Client: The target is a Zn-finger domain-containing protein from Gigaspora margarita.

Target sequence: MEQNNLNNRIVKIYSSVTIQNGLKIHTTNSYYEKDCYSNIAVAMNFEELSEYLSDHGICYRQVYLLTKIELEAKIFNLALIQWYDFKSKKTLFYYGCPRLQLTEIYNIIDIEAIKNNVHIIPRFDKDNDYLVNKYIF

Starting minibinder: MSFHEASDELMIQIMILWLRKRGEVSTPVDVDYSSKLVNEIIKNIDNYSKRERRIYRDQVRQIIRLLKKEKSPEAKKARKRFKELLKKLN

Folding the sequences together gives this model.
């Protein structure tokens, strides 16, 4: 945990956080390295559902930064995430597992929006082609 | 300043600007801090890899977009500084 007190703010940076169901979410160690515990399932909001395909209202993201920001006597628990999207509109699933690509879309979400960590596996000998491993809990 | 440290600071700036856009906070844009961060990255620019510079470009573009929606003189000044950094990251 790292504390930064700049711009009339207190910022704590975490390598991990425990979500409501007791599971632990980790950040990647860097933008160059990916951690199998840094992938998450998130419930999509209405705007996202109208624009993007989903896995029954669920989307998948990779976590790069976990913060607590104290500013103006308010506390914000935020994550910086990078989007996965379906790899192909024609072949959404492989053996019932969502087939994804990592996009260049980055967003900020409330940590409370995180449903679960998920195990995402790169497909053998494929570029930017991943499967959500729904058979590991 | 290492890549990890600078990248985290850029992302924190994005988070604060995002909170401002939502109306959650009104903390003014800190031009002096923005300038110091930009100067530090420029000072060390030759020490960053092509991949690290690409990540910086994405982060800086997000900051510029968020600052464009701000109308304050501070946001305009900060936006100018980040635009200067973006040119050097190419």
């Amino acid at each position: 945990m790292e504390q930064n007190n700049l711009n009339n703010r207190i910022v704590k940076i975490y390598s991990s956080v425990t979500i409501q169901n007791g599971l632990k979410i980790h950040t990647t160690n860097s933008y160059y390295e990916k951690d199998c515990y840094s992938n998450i399932a998130v419930a999509m909001n209405f705007e996202e559902l109208s624009e993007y395909l989903s896995d029954h209202g669920i989307c998948y993201r990779q976590v790069y930064l976990l913060t607590k920001i104290e500013l103006e006597a308010k506390i914000f628990n935020l994550a910086l995430i990078q989007w996965y999207d379906f790899k192909s509109k024609k072949t959404l699933f492989y053996y019932g597992c969502p087939r994804l690509q990592l996009t260049e879309i980055y967003n900020i979400i409330d940590i409370e929006a995180i449903k679960n960590n998920v195990h995402i596996i790169p497909r053998f000998d494929k570029d930017n082609d991943y499967l959500v491993n729904k058979y590991i809990f | 300043m290492s890549f990890h440290e600078a990248s985290d600071e850029l992302m924190i700036q994005i988070m604060i600007l995002w909170l401002r856009k939502r109306g959650e906070v009104s903390t003014p844009v800190d031009v002096d801090y923005s300038s110091k961060l930009v100067n530090e990255i420029i000072k060390n620019i030759d020490n960053y890899s092509k991949r690290e510079r690409r990540i910086y470009r994405d982060q800086v573009r997000q900051i510029i977009r968020l600052l464009k929606k701000e109308k304050s003189p501070e946001a305009k000044k900060a936006r100018k500084r980040f635009k200067e950094l973006l040119k050097k990251l190419n």

Consultant: Every structure and binding outcome here is a computational prediction, and none comes from an assay.

Client: Do serine in place of Gln13 and alanine in place of Glu24 make this binder stickier to the target?

Consultant: No, it is predicted to be about equally sticky, so the parent sequence, our best so far, stays. Gln13, in the binder's first helix, only grazes target Asn7 and Arg9, and serine makes no lasting contact. In the binder's loop, alanine keeps Glu24's backbone hydrogen bond to target Lys74 and its packing against Phe76, suggesting that neither needs the acid group.

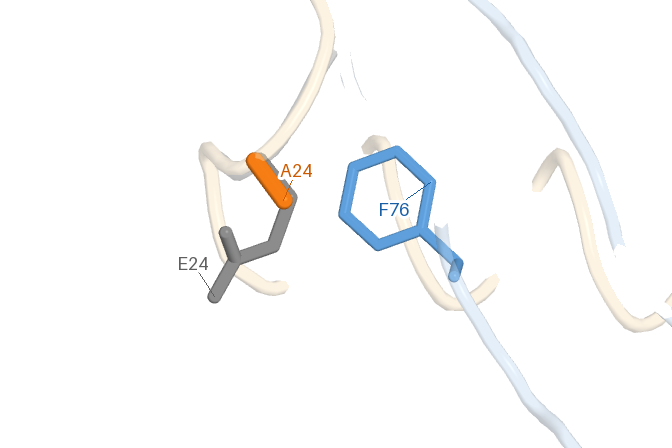
Alanine in place of binder Glu24 near target Phe76, with the old side chain gray, the new orange and target residues blue. Here and below, any dashes link polar atoms that lie close in one sampled model; the text goes by what most predictions agree on, which may be fewer bonds.

Client: Does glutamate in place of the binder's Met11 reduce binding?

Consultant: No, it increases predicted binding, and the mutation enters the parent sequence. Methionine at this first-helix position rests against target Leu80, while glutamate also reaches Leu65, both on strands. Its carbon stem may fit that surface better. Elsewhere, binder Asp30 loses contact with target Asn7.

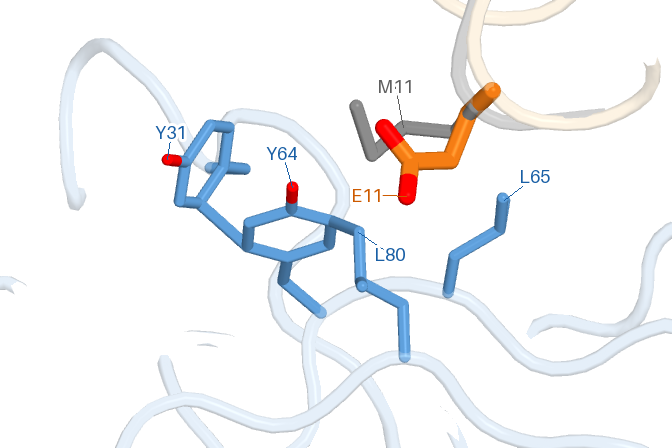
Glutamate in place of binder Met11, with target Tyr31, Tyr64, Leu65 and Leu80.

Client: Are tyrosine in place of Phe3 and valine in place of Glu9, in the binder's first helix, likely to be harmful to binding?

Consultant: Yes, the prediction is that they are harmful. Phe3's packing against target Tyr32 and Glu9's against target Leu6 both disappear, and the binder shifts. This step cannot separate the two mutations, and neither is kept.

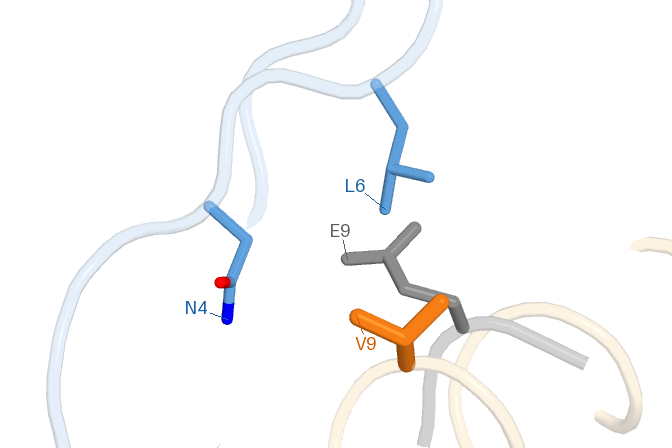
Valine in place of binder Glu9, with target Asn4 and Leu6.

Client: Does isoleucine in place of its new Glu11 make the binder stickier?

Consultant: No, about equally sticky as modelled, so Glu11 stays. Isoleucine lies against the same target residues, Leu65 and Leu80. Since an oily side chain does as well as an acidic one, the earlier gain probably reflects fit more than charge.

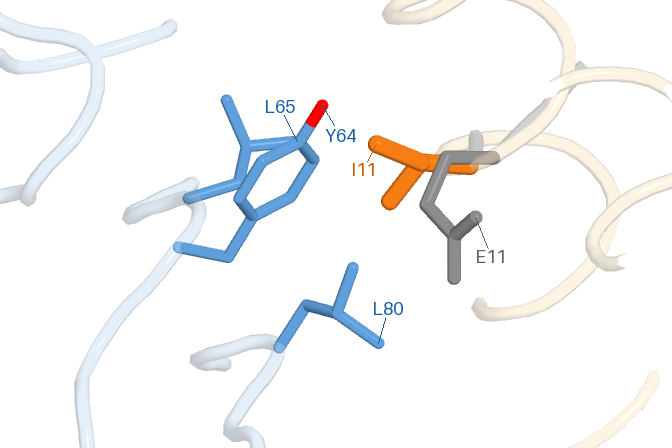
Isoleucine in place of binder Glu11, with target Tyr64, Leu65 and Leu80.

Client: Do tyrosine in place of Glu9 and glutamine in place of Tyr33 on the binder reduce binding?

Consultant: Yes, they reduce computed binding. The new tyrosine still meets target Leu6. In the binder's second helix, glutamine trades a faint contact with target Asn7 for faint ones with Asn5, Leu6 and Asn8. The binder moves, but these contacts do not clearly explain the loss.

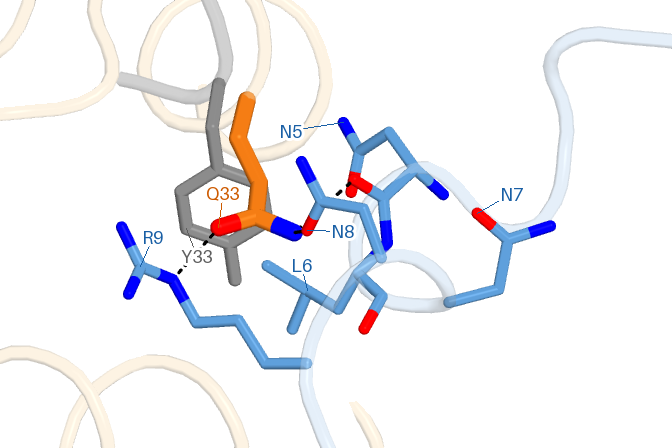
Glutamine in place of binder Tyr33, with target Asn5 through Arg9.

Client: Is glycine in place of binder Glu9, on its own, likely to be harmful?

Consultant: Yes, it is expected to be very harmful. The contact with target Leu6 goes and the binder sits differently. Glycine has no side chain to pack and tends to loosen helices, so both effects may contribute. Here the loss can be assigned to position 9 alone.

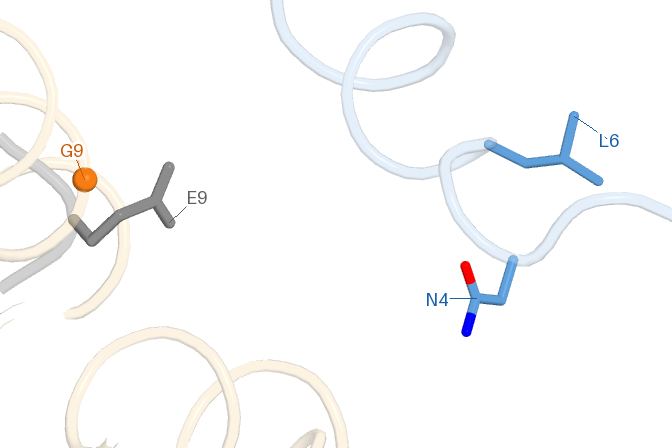
Glycine in place of binder Glu9, with target Asn4 and Leu6.

Client: Does tyrosine in place of its Trp18 make the binder stickier?

Consultant: No, less sticky in the prediction. From the first helix, tryptophan spans target Leu78 and Ile108. Tyrosine keeps Ile108 and adds a hydrogen bond to its backbone, but lets go of Leu78. Covering this hydrophobic patch with the larger ring seems worth more than that bond.

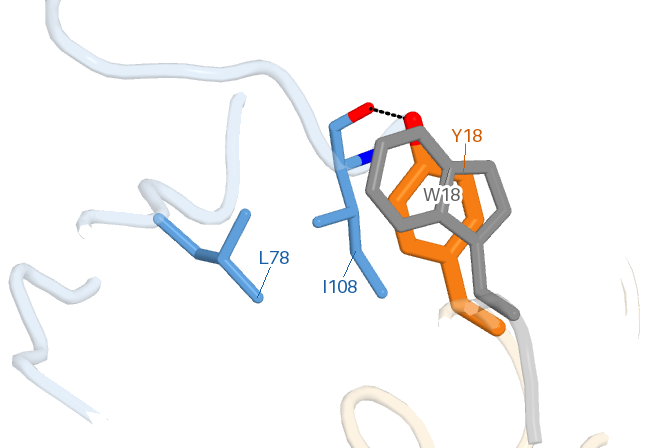
Tyrosine in place of binder Trp18, with target Leu78 and Ile108.

Client: Does proline in place of binder Thr27 reduce binding?

Consultant: Yes, modelled binding falls. This loop threonine hydrogen-bonds to target Glu72 through both backbone and side chain. Proline, with neither an amide hydrogen nor a hydroxyl, merely brushes target Leu71 and Glu72. The missing bonds probably outweigh a new contact between binder Ile16 and target Ile69.

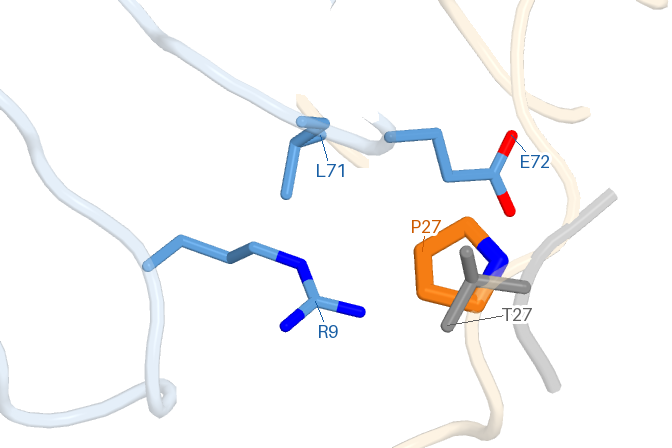
Proline in place of binder Thr27, with target Arg9, Leu71 and Glu72.

Client: Are arginine in place of Glu9 and tyrosine in place of Ile16 on the binder likely to be harmful?

Consultant: Yes, severely so by the prediction, and the binder cannot be placed reliably. In the parent sequence, Glu9 meets target Leu6, while Ile16, also in the first helix, skims target Arg9, Ile69 and Leu71. Reversed charge or added bulk could be responsible, but there are no dependable new contacts to judge from.

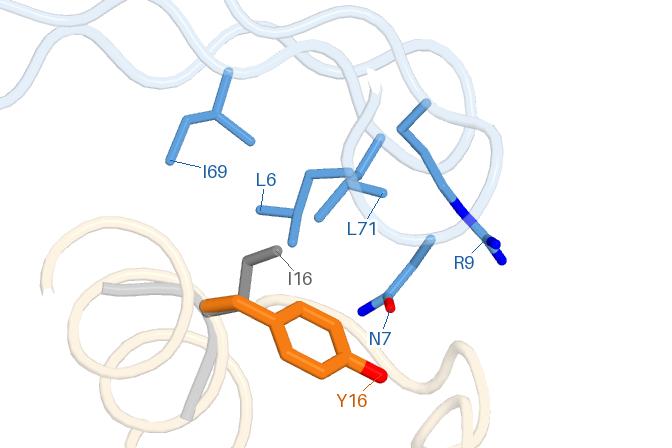
Tyrosine in place of binder Ile16, with target Arg9, Ile69 and Leu71.

Client: Does glutamine in place of its Arg22 make the binder stickier?

Consultant: No, it is computed to be less sticky. Arg22, late in the first helix, forms a salt bridge with target Asp110. Glutamine is shorter and neutral and finds no stable partner, so losing that charge pair is the likely cause.

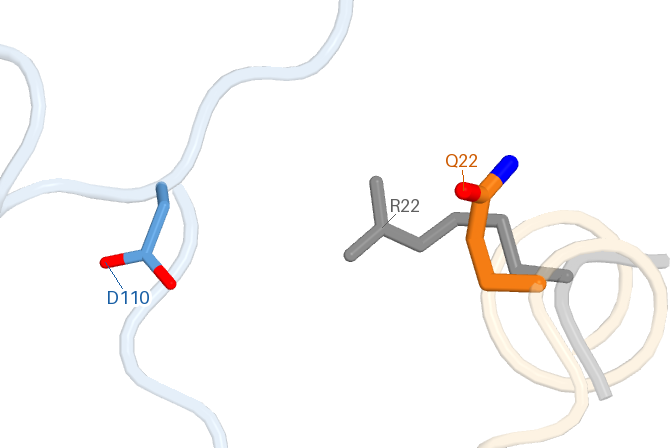
Glutamine in place of binder Arg22, with target Asp110.

Client: Do tyrosine in place of Ile12 and leucine in place of Ser26 on the binder reduce binding?

Consultant: Yes, predicted binding drops sharply, leaving no trustworthy bound arrangement. Ile12 in the first helix normally sits against target Val11, and Ser26 in the loop bonds to target Glu72 through backbone and side chain. Tyrosine may crowd the strand and leucine lacks the hydroxyl, but their shares of the loss are unknown.

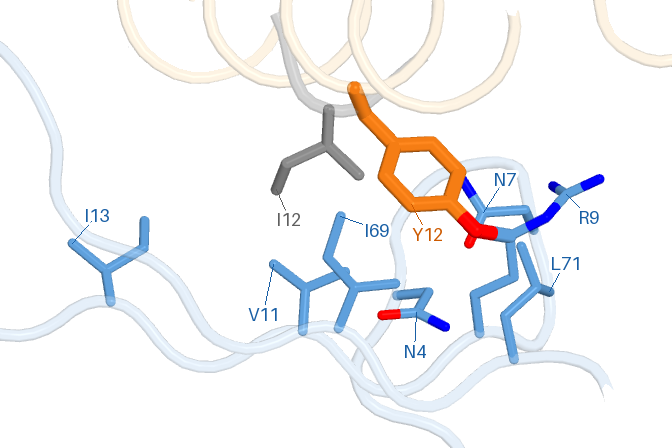
Tyrosine in place of binder Ile12, with target Arg9, Val11, Ile13 and Ile69.

Client: Are alanine in place of Asp8 and valine in place of Ile16 on the binder likely to be harmful?

Consultant: Yes, likely harmful according to the model. Asp8 packs against target Ile13, which alanine hardly reaches. Valine keeps Ile16's light touch on target Ile69 and Leu71 but not on Arg9. Shortening both side chains may leave the first helix less snug.

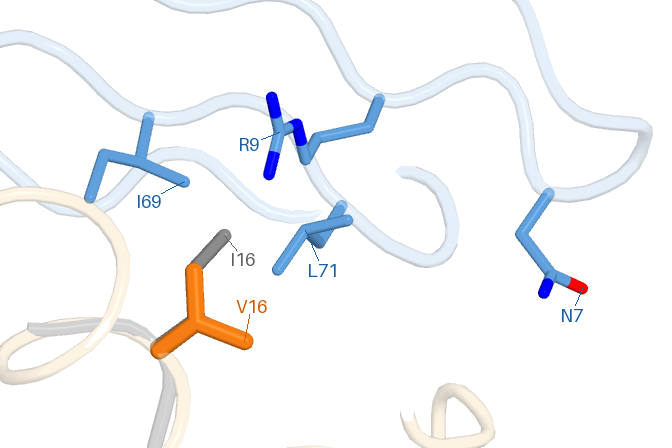
Valine in place of binder Ile16, with target Asn7, Arg9, Ile69 and Leu71.

Client: Do lysine in place of Arg51 and arginine in place of Asp58, in its third helix, make the binder stickier?

Consultant: Yes, stickier as predicted, and both join the parent sequence. Lysine keeps the packing against target Tyr32, while the hydrogen bond moves from that residue's backbone to Tyr31's. Asp58 has no regular partner, whereas the longer arginine reaches target Tyr106. Binder Asp30 also gains a hydrogen bond to target Asn7. Arginine often lies well against aromatic rings, which may help, though neither mutation is tested alone.

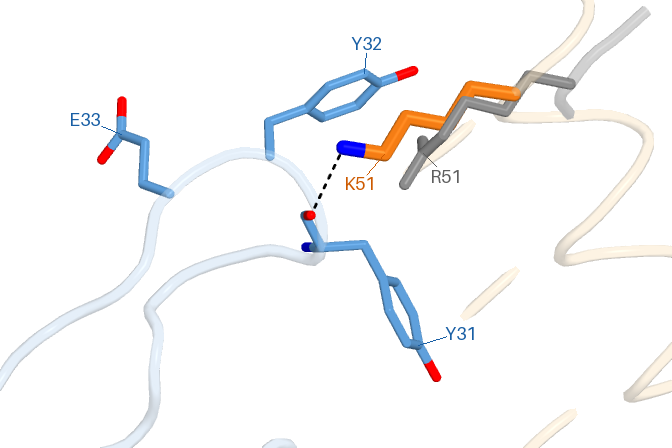
Lysine in place of binder Arg51, with target Tyr31, Tyr32 and Glu33.

Client: Do glycine in place of Val25 and alanine in place of Ser26 in the binder's loop reduce binding?

Consultant: Yes, they are expected to reduce it. Valine nestles among target Leu71, Glu72 and Phe76, while glycine only grazes the first two. Alanine keeps the backbone bond to Glu72 but loses the side-chain one. Nearby contacts rearrange: binder Glu24, for instance, swaps its backbone bond to target Lys74 for a salt bridge. The gains apparently fail to make up for a looser loop.

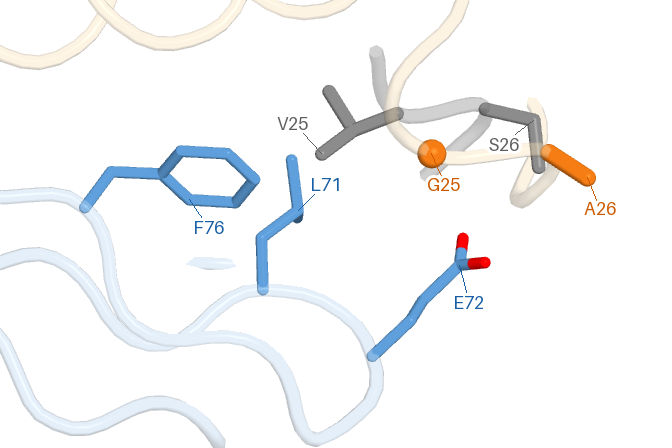
Glycine in place of binder Val25 and alanine in place of Ser26, with target Leu71, Glu72 and Phe76.

Client: Are proline in place of Val25 and glutamate in place of Asp30 in that loop likely to be harmful?

Consultant: Yes, the predicted harm is large. Proline touches target Glu72 and Lys74 but leaves Leu71 and Phe76, and glutamate loses Asp30's bond to target Asn7. The binder shifts, and although salt bridges form, its Glu24 and Ser26 lose their backbone bonds to the target, with Ser26's side-chain bond going too. Proline's rigid ring may pull the loop out of line, though glutamate could contribute.

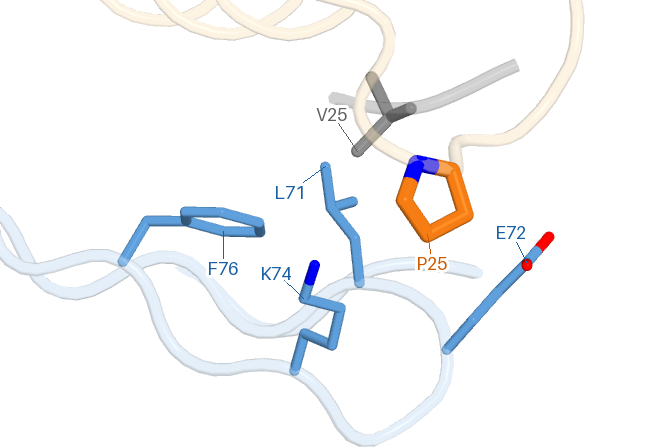
Proline in place of binder Val25, with target Leu71, Glu72, Lys74 and Phe76.

Client: Do serine in place of its Phe3 and tyrosine in place of its Glu9 make the binder stickier?

Consultant: No, far less sticky as computed, with no reliable placement. In the current parent sequence, Phe3 leans on target Tyr31 and Glu9 lightly touches target Asn4 and Arg9. Losing the aromatic packing may matter, and every variant lacking Glu9 has fared worse, but the effects are entangled.

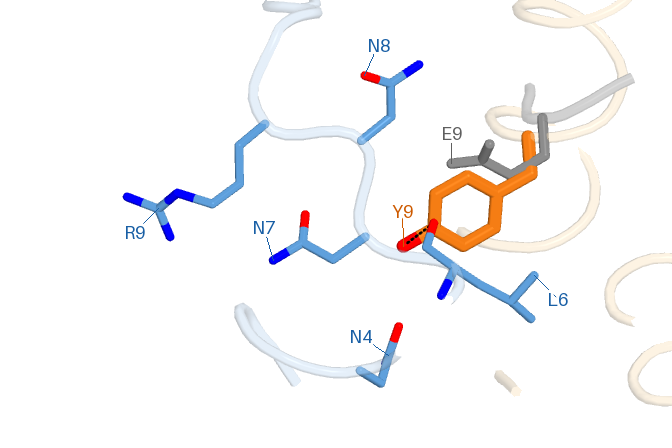
Tyrosine in place of binder Glu9, with target Asn4, Leu6 and Arg9.

Client: Does tryptophan in place of binder Leu19 reduce binding?

Consultant: Yes, it greatly reduces modelled binding. This first-helix leucine fits against target Phe76 and Leu78. Tryptophan is also hydrophobic but probably too large for the space. That remains an inference, since the variant's position on the target is uncertain.

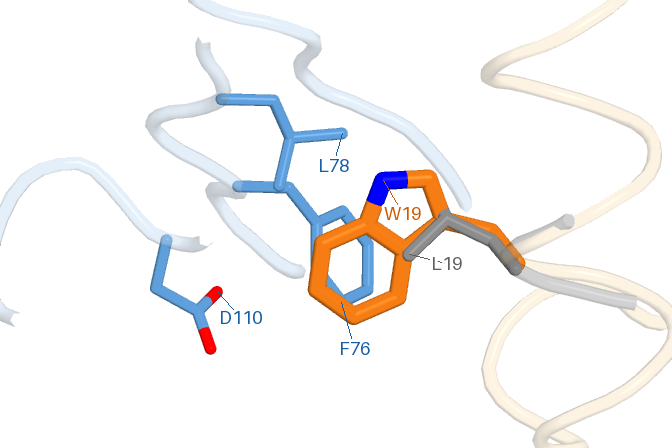
Tryptophan in place of binder Leu19, laid onto the parent sequence's pose, with target Phe76, Leu78 and Asp110.

Client: Are alanine in place of Met15 and leucine in place of Tyr33 on the binder likely to be harmful?

Consultant: No, they are predicted to be beneficial, and both are kept. Met15, in the first helix, contacts target Thr67, Ile69, Leu78, Ala79, Leu80 and Ile108, while alanine just skims Ile69 and Leu78. Leucine gives up Tyr33's packing on target Leu6 and brushes Arg9. Those losses do not explain a gain, but binder Glu11 and Arg58 now both hydrogen-bond to target Tyr64, with Glu11 also packing against it. Less bulk may let the helices settle there, though neither mutation can take sole credit.

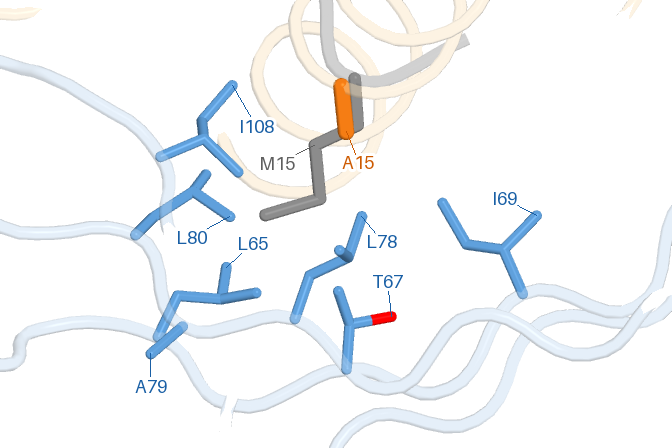
Alanine in place of binder Met15, with target Thr67, Ile69, Leu78, Leu80 and Ile108.

Client: Which design is best overall?

Consultant: The one from that step, carrying Glu11, Ala15, Leu33, Lys51 and Arg58. It is predicted to bind far better than the start, and its interface is modelled with confidence.

Final sequence: MSFHEASDELEIQIAILWLRKRGEVSTPVDVDLSSKLVNEIIKNIDNYSKKERRIYRRQVRQIIRLLKKEKSPEAKKARKRFKELLKKLN

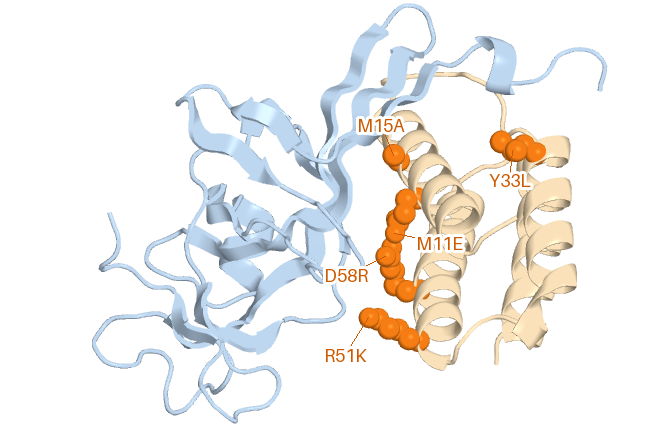
The whole final complex, with the target pale blue, the binder pale orange and side chains that differ from the start as orange spheres.

Client: What does this target want from a binder?

Consultant: The predictions favor a first helix fitted to the target's hydrophobic strands. That means aliphatic Ile12 against target Val11, Ile13 and Thr67, medium-sized Leu19 against target Phe76 and Leu78, and broad Trp18 over target Ile108. Binder position 11 accepts glutamate or isoleucine against target Leu65 and Leu80, and glutamate can also bond to Tyr64. They favor keeping binder Glu9, which ends up paired with target Arg9, and binder Arg22, although its bridge to target Asp110 comes and goes.

In the binder's loop, they favor Val25 for packing and the small hydroxyl residues Ser26 and Thr27 for bonding to target Glu72. Binder Arg58 beside target Tyr64 and Tyr106 and a small residue at binder position 15 are also favored, each only as part of a pair of mutations. They argue against glycine at binder position 9, proline at 27, a smaller ring at 18 and a bulky one at 19. With less certainty, because the mutations come paired, they also disfavor replacing binder Phe3, putting tyrosine at 12 or 16, or putting glycine or proline at 25.